# A minibinder for a putative Hamiltosporidium PPPDE peptidase

The starting design was a 65-residue minibinder with three helices, and modeling could not place it reliably on its target, a putative PPPDE domain-containing peptidase from Hamiltosporidium. All structures and binding effects described here were computed, and none has been checked by experiment.

Target sequence, possibly a single domain of the protein: MSKHPVILRVYDLSKGQAKILSLPILGIQIEGIWHTSVEVYQREYYFQDGILHVEPVTLKTYDMGITSLPNDVFHEYLEILSEKYNSTTYDLFKNNCNHFSNDATMFLLSKSIPTEILDLPEIVMKSPMYETLINMLRSDFQSGSK

Starting binder sequence: RPYFEDPEILDTTDRAERYLRREFGDSDDPGVRAFYRAAAMLMAIFILHANGQVPILIRAEVEDQ

Co-folded model of the target and the binder:
Amino acid sequence: MSKHPVILRVYDLSKGQAKILSLPILGIQIEGIWHTSVEVYQREYYFQDGILHVEPVTLKTYDMGITSLPNDVFHEYLEILSEKYNSTTYDLFKNNCNHFSNDATMFLLSKSIPTEILDLPEIVMKSPMYETLINMLRSDFQSGSK
Amino acid sequence: RPYFEDPEILDTTDRAERYLRREFGDSDDPGVRAFYRAAAMLMAIFILHANGQVPILIRAEVEDQ
């Protein structure tokens, strides 16, 4: 049986700024604005948004374990997942890159990614500035007033 | 290149800053202006992340196979 190490790669989209600025600005402490990917079969798999075209500032990895699932079985799983993770279904709070990474590690290993990463949306929802953020996402701001 | 010099990041930060000034009041005080700018920058990151402008389900190549 082939053995394939599974690694979670963690990037901080805020390049350290969230850790410094979150408490005075948002009223809550967050350690980063996390993006993650899963490295397995010598490839990196992720559900990306458009702001990730810049180099990540912080790279941290977790050794999640070893899977014996073949690469082609995983790719069949990814085809099934494409209904859940595509351009029309991305949602910062409910269906983001970290939810994809979690589903992938659960399939490969029956293990969740660290809860600090997965629970970030819940932490943000407790911020006094959460209503302001949501209003920006849904208001005239989104209507293309560039 | 600095992350916060990306044109899309800067444009979204500018729009978020204008939103904050409209909602919470404009001010000439340098401290209030700095606060709005910092808040706008953090909010811009969340907004661009939420918009999912280039969702790619599969693939980045790790350098070797």

Each variant made one change to the binder and was compared with the baseline, the best design up to that point.

## 1. Q53E

Replacing Gln53 in the binder's third helix with glutamate was predicted to diminish binding. The change added a negative charge while keeping nearly the same shape. Neither version had a trustworthy placement on the target, so no particular contact could account for the decline. The starting design remained the baseline.

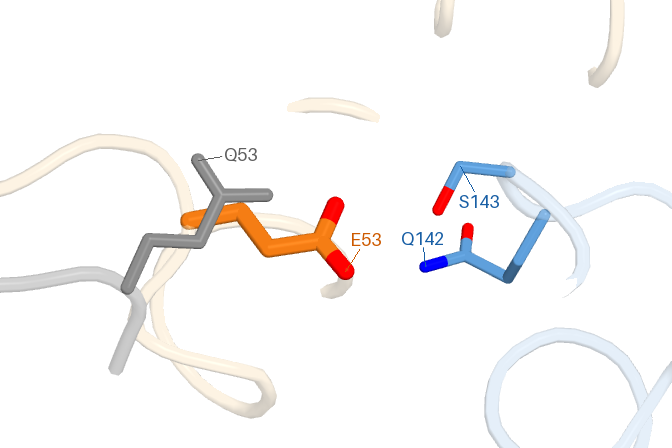
Q53E near target Gln142 and Ser143, with the old binder laid onto the new pose, the old side chain in gray, the new one in orange and target residues in blue. Throughout, dashed lines are the polar contacts of just the one model drawn; only those that persist from model to model count as bonds in the text.

## 2. A39R

A39R, in the binder's second helix, was predicted to be deleterious. A methyl group gave way to a long, positively charged side chain. The binder's position was uncertain both before and after, which left the cause unresolved, and Ala39 was kept.

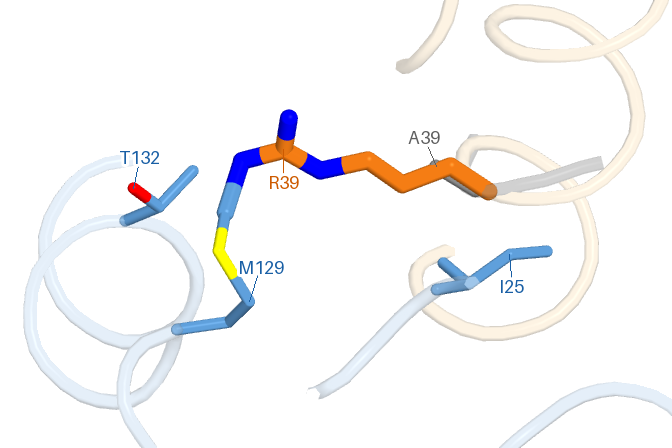
A39R with target Ile25, Met129 and Thr132.

## 3. H49F

With phenylalanine in place of His49 in the second helix, the binder was predicted to bind far better. The histidine version had no dependable docking arrangement, whereas this variant settled into one. Phe49 nestled against target Leu13, Ile33, Leu92 and Cys97, and its backbone formed a hydrogen bond with target Tyr90.

Those packing partners made a largely nonpolar pocket. Histidine's ring nitrogens are costly to bury without hydrogen-bonding partners, while a phenyl ring carries no such penalty, so phenylalanine probably made the better anchor. H49F became the baseline.

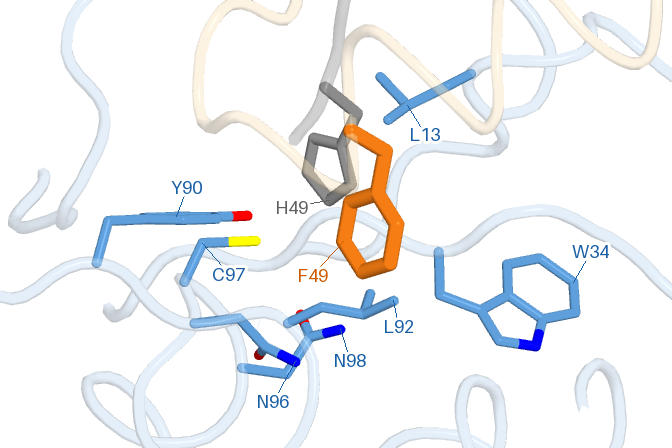
H49F among target Leu13, Trp34, Tyr90, Leu92, Asn96, Cys97 and Asn98.

## 4. A38L

A38L was predicted to diminish binding sharply. In the baseline, Ala38 on the binder's second helix only grazed target Leu21 and Ile25, and with leucine there the complex could no longer be modeled with confidence. Although both target neighbors were hydrophobic, leucine's branched end may have been hard to fit beside them. The change was dropped.

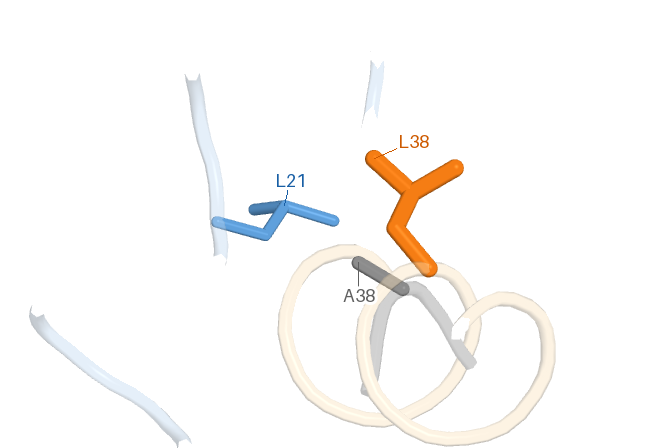
A38L beside target Leu21.

## 5. Y3R

Substituting arginine for Tyr3, in the binder's N-terminal loop, was predicted to be strongly deleterious. The tyrosine had donated a hydrogen bond to the backbone of target Leu13 and rested against target Leu13, Lys15 and Val54. The arginine variant had no well-defined placement.

Arginine can also donate hydrogen bonds, but it lacks the aromatic ring and would bring a positive charge close to target Lys15. Either difference could have contributed. Tyr3 stayed.

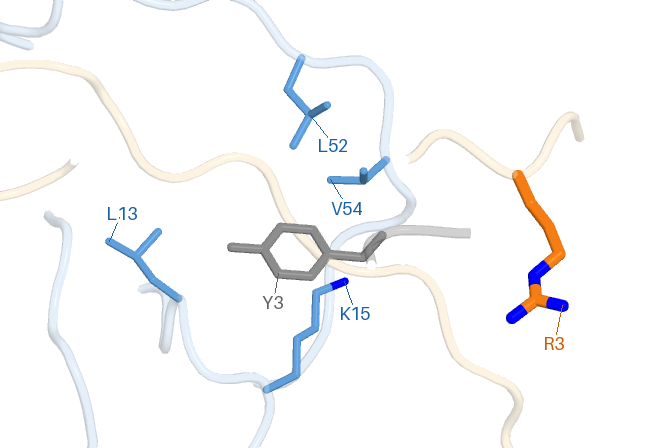
Y3R with target Leu13, Lys15, Leu52 and Val54, the variant laid onto the earlier design's pose.

## 6. D6W

The D6W variant was predicted to bind much worse. Asp6, in the same binder loop, had lain against target Leu52, and the tryptophan version lost the defined binding arrangement. That modest contact explained little of so large an effect. A bulky indole may have crowded the site or disturbed the loop's shape, since aspartate often stabilizes turns and helix starts. The baseline was unchanged.

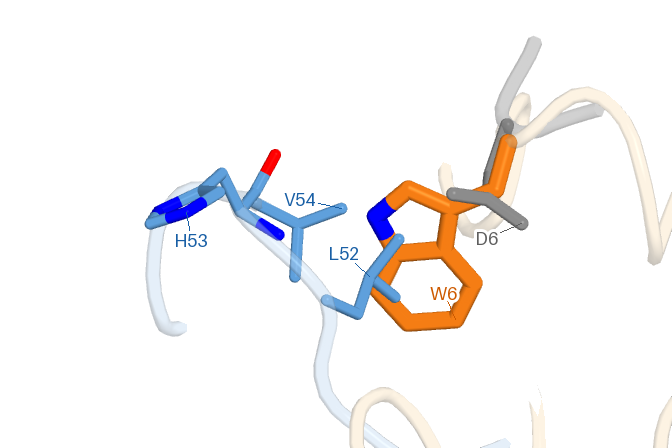
D6W with target Leu52, His53 and Val54, the variant laid onto the earlier design's pose.

## 7. Y19N

A large drop in binding was predicted for Y19N, in the binder's first helix. Tyr19 had lain across target Thr132, Asn135 and Met136. In the variant the binder shifted, and Asn19 instead touched target Asp140 and formed a hydrogen bond with it.

The new polar contact apparently could not replace a broad ring lying along a target helix. Hydrogen bonds at a protein surface compete with water and often yield little net gain. Tyr19 was retained.

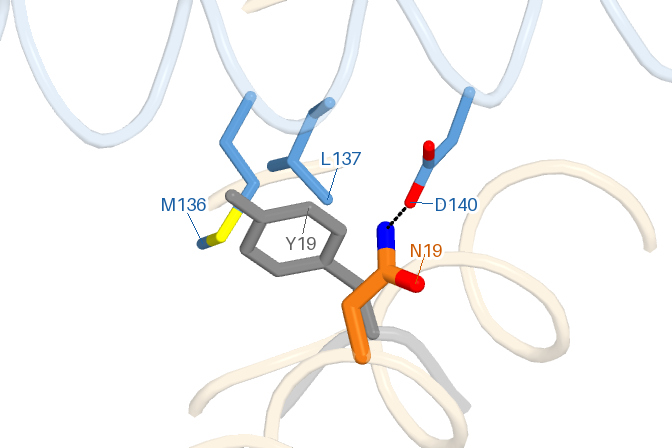
Y19N with target Met136, Leu137 and Asp140, the old binder laid onto the new pose.

## 8. A38F

Phenylalanine at binder position 38 was predicted to be highly deleterious. The light contact of Ala38 with target Leu21 and Ile25 gave way to a complex with no reliable geometry. As with leucine, the result suggested that this spot had little room for a wide hydrophobic group, however compatible the chemistry looked. The change was not kept.

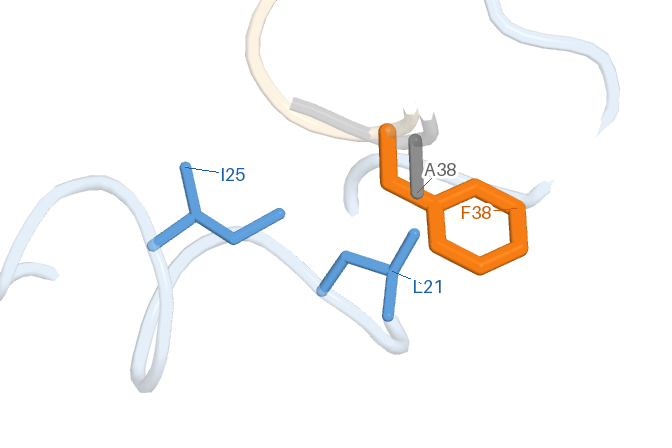
A38F beside target Leu21 and Ile25.

## 9. Y19K

Y19K was predicted to diminish binding greatly. It removed the ring that had covered target Thr132, Asn135 and Met136, and the binder's placement became uncertain. Lysine offered length but no flat face. With both a short neutral replacement and a long charged one faring poorly, aromatic packing seemed the likeliest contribution of binder Tyr19, which stayed in the baseline.

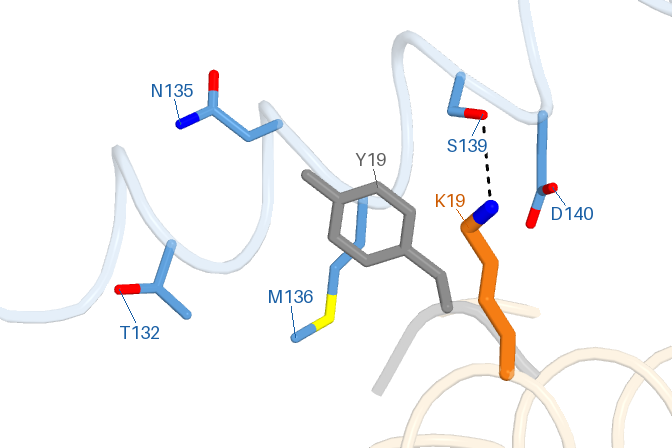
Y19K with target Thr132, Asn135, Met136, Ser139 and Asp140.

## 10. L42F

Exchanging Leu42 in the binder's second helix for phenylalanine was predicted to make it bind far worse. The leucine had fitted among target Ala18, Leu21, Ser22, Ile25 and Leu26, while the variant could not be docked convincingly. Both side chains are hydrophobic, so shape was the probable cause: a site already well filled by leucine may not have accepted a longer, rigid ring. Leu42 was kept.

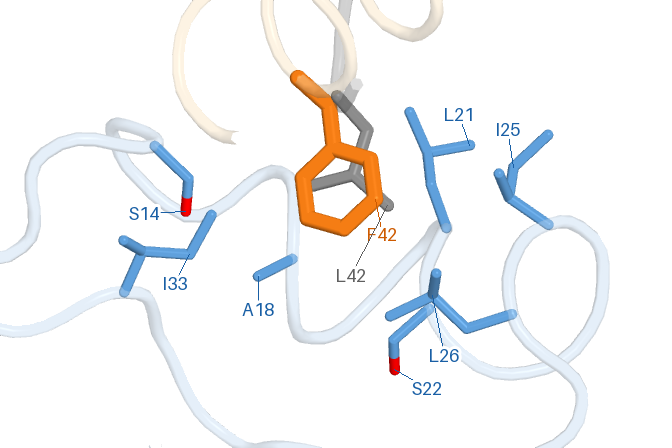
L42F among target Ser14, Ala18, Leu21, Ser22, Ile25, Leu26 and Ile33.

## 11. R59K

R59K, in the binder's third helix, was predicted to be strongly deleterious. Arg59 had made no consistent contact with the target, and lysine preserved its charge, yet the variant no longer had a dependable placement. The interface contacts did not explain this result. The baseline kept its arginine.

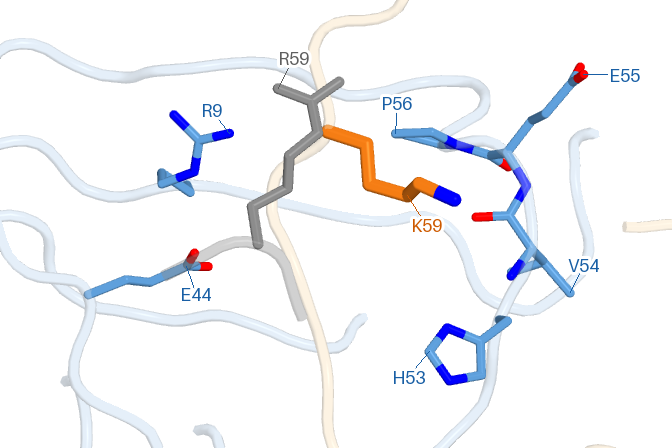
R59K with target Arg9, Glu44, His53, Val54, Glu55 and Pro56, the variant laid onto the earlier design's pose.

## 12. E61Y

Changing Glu61 in the third helix to tyrosine was predicted to boost binding. The glutamate had only brushed target Arg43. Tyr61 instead formed a hydrogen bond to the backbone of target Asp12 and packed against target Lys15 and Leu59.

The binder also shifted. Its Leu57 came into contact with target Leu13 as its Val54 lost touch with that residue, and its Asp64 gained a salt bridge to target Lys15. Tyrosine probably suited the site because the ring could cover leucine and the nonpolar stem of lysine while the hydroxyl reached the backbone, though the neighboring contacts may have shared in the gain. The baseline now carried both H49F and E61Y.

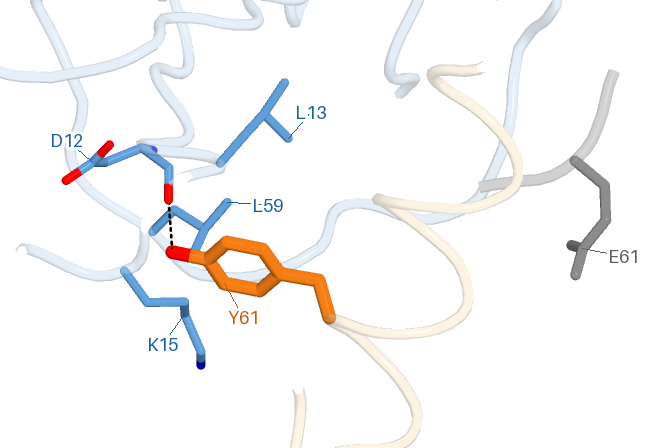
E61Y with target Asp12, Leu13, Lys15 and Leu59, the old binder laid onto the new pose.

## 13. F46R

The binder was predicted to bind much worse with F46R in its second helix. Phe46 had sat against target Leu92, Val124 and Leu133. The variant adopted a different pose, in which Arg46 lay against target Met125 and Leu133 and formed a hydrogen bond to the Met125 backbone.

Burying a charge in the original hydrophobic patch would have been costly, which may be why the binder moved. The new hydrogen bond apparently did not compensate, and Phe46 was retained.

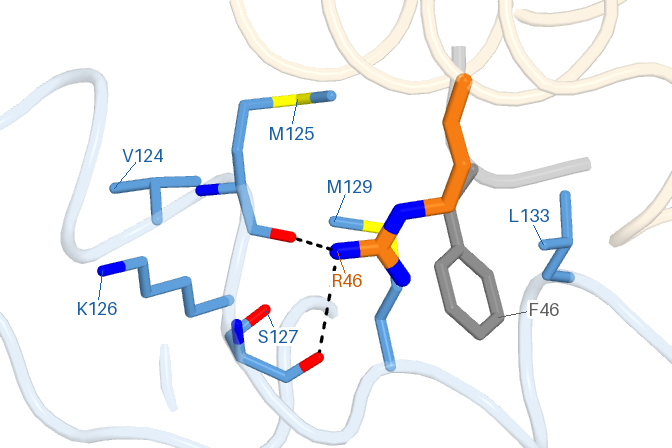
F46R with target Val124, Met125, Lys126, Ser127, Met129 and Leu133, the old binder laid onto the new pose.

## 14. F49N

F49N was predicted to diminish binding. Binder Asn49 kept the backbone hydrogen bond to target Tyr90, added a side-chain one to the same residue, and still touched target Leu13 and Leu92. However, it lost phenylalanine's contacts with target Ile33 and Cys97.

Elsewhere, binder Tyr19 traded target Thr132 for Phe141, and binder Phe46 picked up target Ile33. Binder Phe35 and Leu42 lost contact with target Pro24 and Ser22, respectively. Together with the histidine result, this suggested that filling the pocket with a nonpolar ring mattered more than offering polar groups. Phe49 stayed.

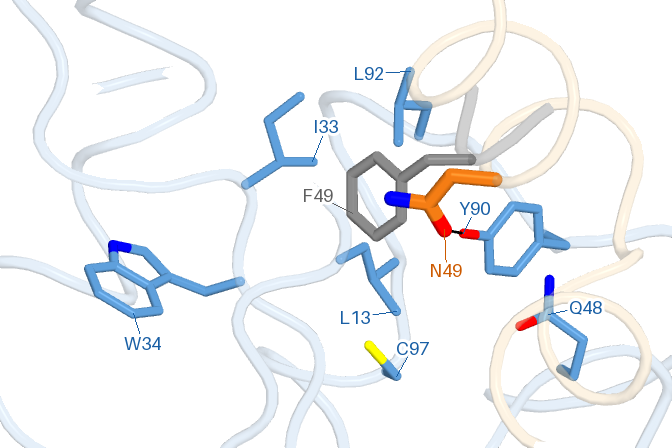
F49N among target Leu13, Ile33, Trp34, Gln48, Tyr90, Leu92 and Cys97.

## 15. A38K

Lysine at binder position 38 was predicted to be roughly neutral. Where alanine had skimmed target Leu21 and Ile25, Lys38 rested against Leu21.

Size alone therefore seemed not to explain the leucine and phenylalanine results. A slender, flexible lysine may have been able to lie along the target while turning its charge toward water. Those earlier variants lacked E61Y, however, so the comparison was imperfect. With no clear gain, Ala38 was kept.

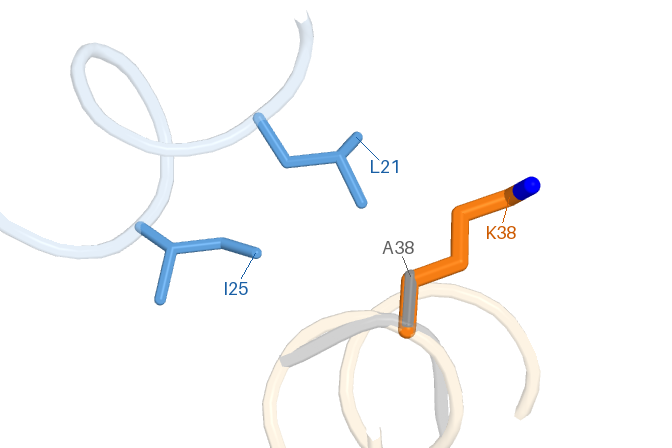
A38K beside target Leu21 and Ile25.

## 16. F35H

F35H, in the binder's second helix, was predicted to leave binding about the same. Phe35 had packed against target Pro24 and Ile25, and histidine made only glancing contact with them. Meanwhile, binder Tyr19 gained a contact with target Phe141. Either the packing at position 35 contributed little or the new contact offset its loss. The baseline kept Phe35.

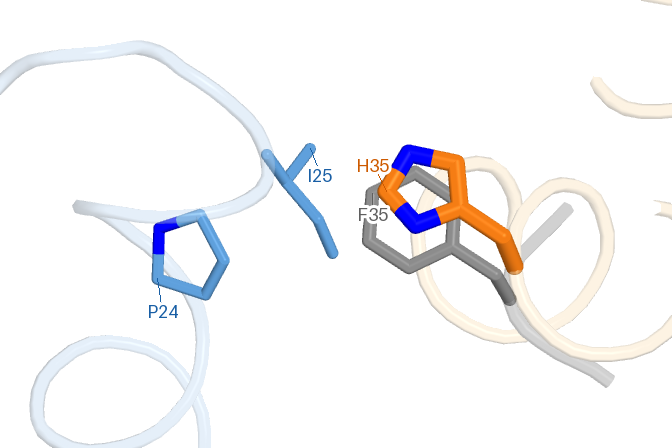
F35H beside target Pro24 and Ile25.

## The final design

The best design combined H49F and E61Y. It was predicted to bind far better than the starting design, and its interface was modeled with confidence.

Final binder sequence: RPYFEDPEILDTTDRAERYLRREFGDSDDPGVRAFYRAAAMLMAIFILFANGQVPILIRAYVEDQ

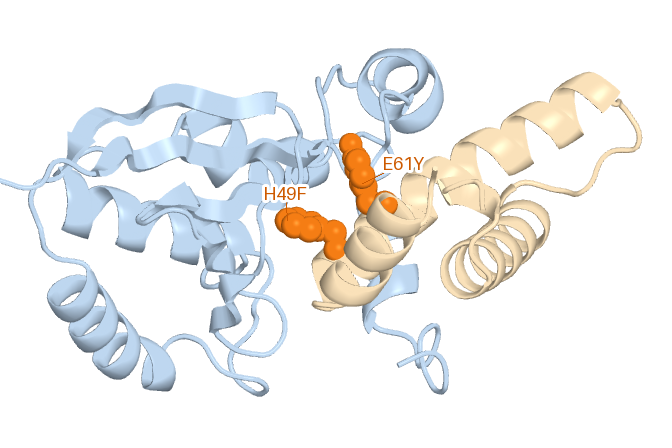
The whole final complex, with the target in pale blue, the binder in pale orange and the side chains changed by H49F and E61Y as orange spheres.

## What this target wants from a binder

The predictions favored a hydrophobic face on the binder's second helix, with each side chain matched to its site. Position 49 did best with phenylalanine in the pocket formed by target Leu13, Ile33, Leu92 and Cys97. Position 46 favored a nonpolar ring against target Leu92, Val124 and Leu133, and position 42 favored leucine over phenylalanine against the target helix bearing Leu21 and Ile25. Binder Met43, Ile45, Ile47 and Ala50 extended this face but were never varied.

Around that core, the models favored tyrosines. Binder Tyr19 lay across target Thr132, Asn135 and Met136, while binder Tyr3 and Tyr61 each combined packing on target Lys15 with a hydrogen bond to the nearby target backbone.

The predictions argued against trading these rings for polar or charged side chains, even when a new hydrogen bond formed, and against leucine or phenylalanine at binder position 38. They also favored keeping binder Asp6 and Arg59, for less clear reasons. Lysine at position 38 and histidine at position 35 were tolerated without predicted benefit.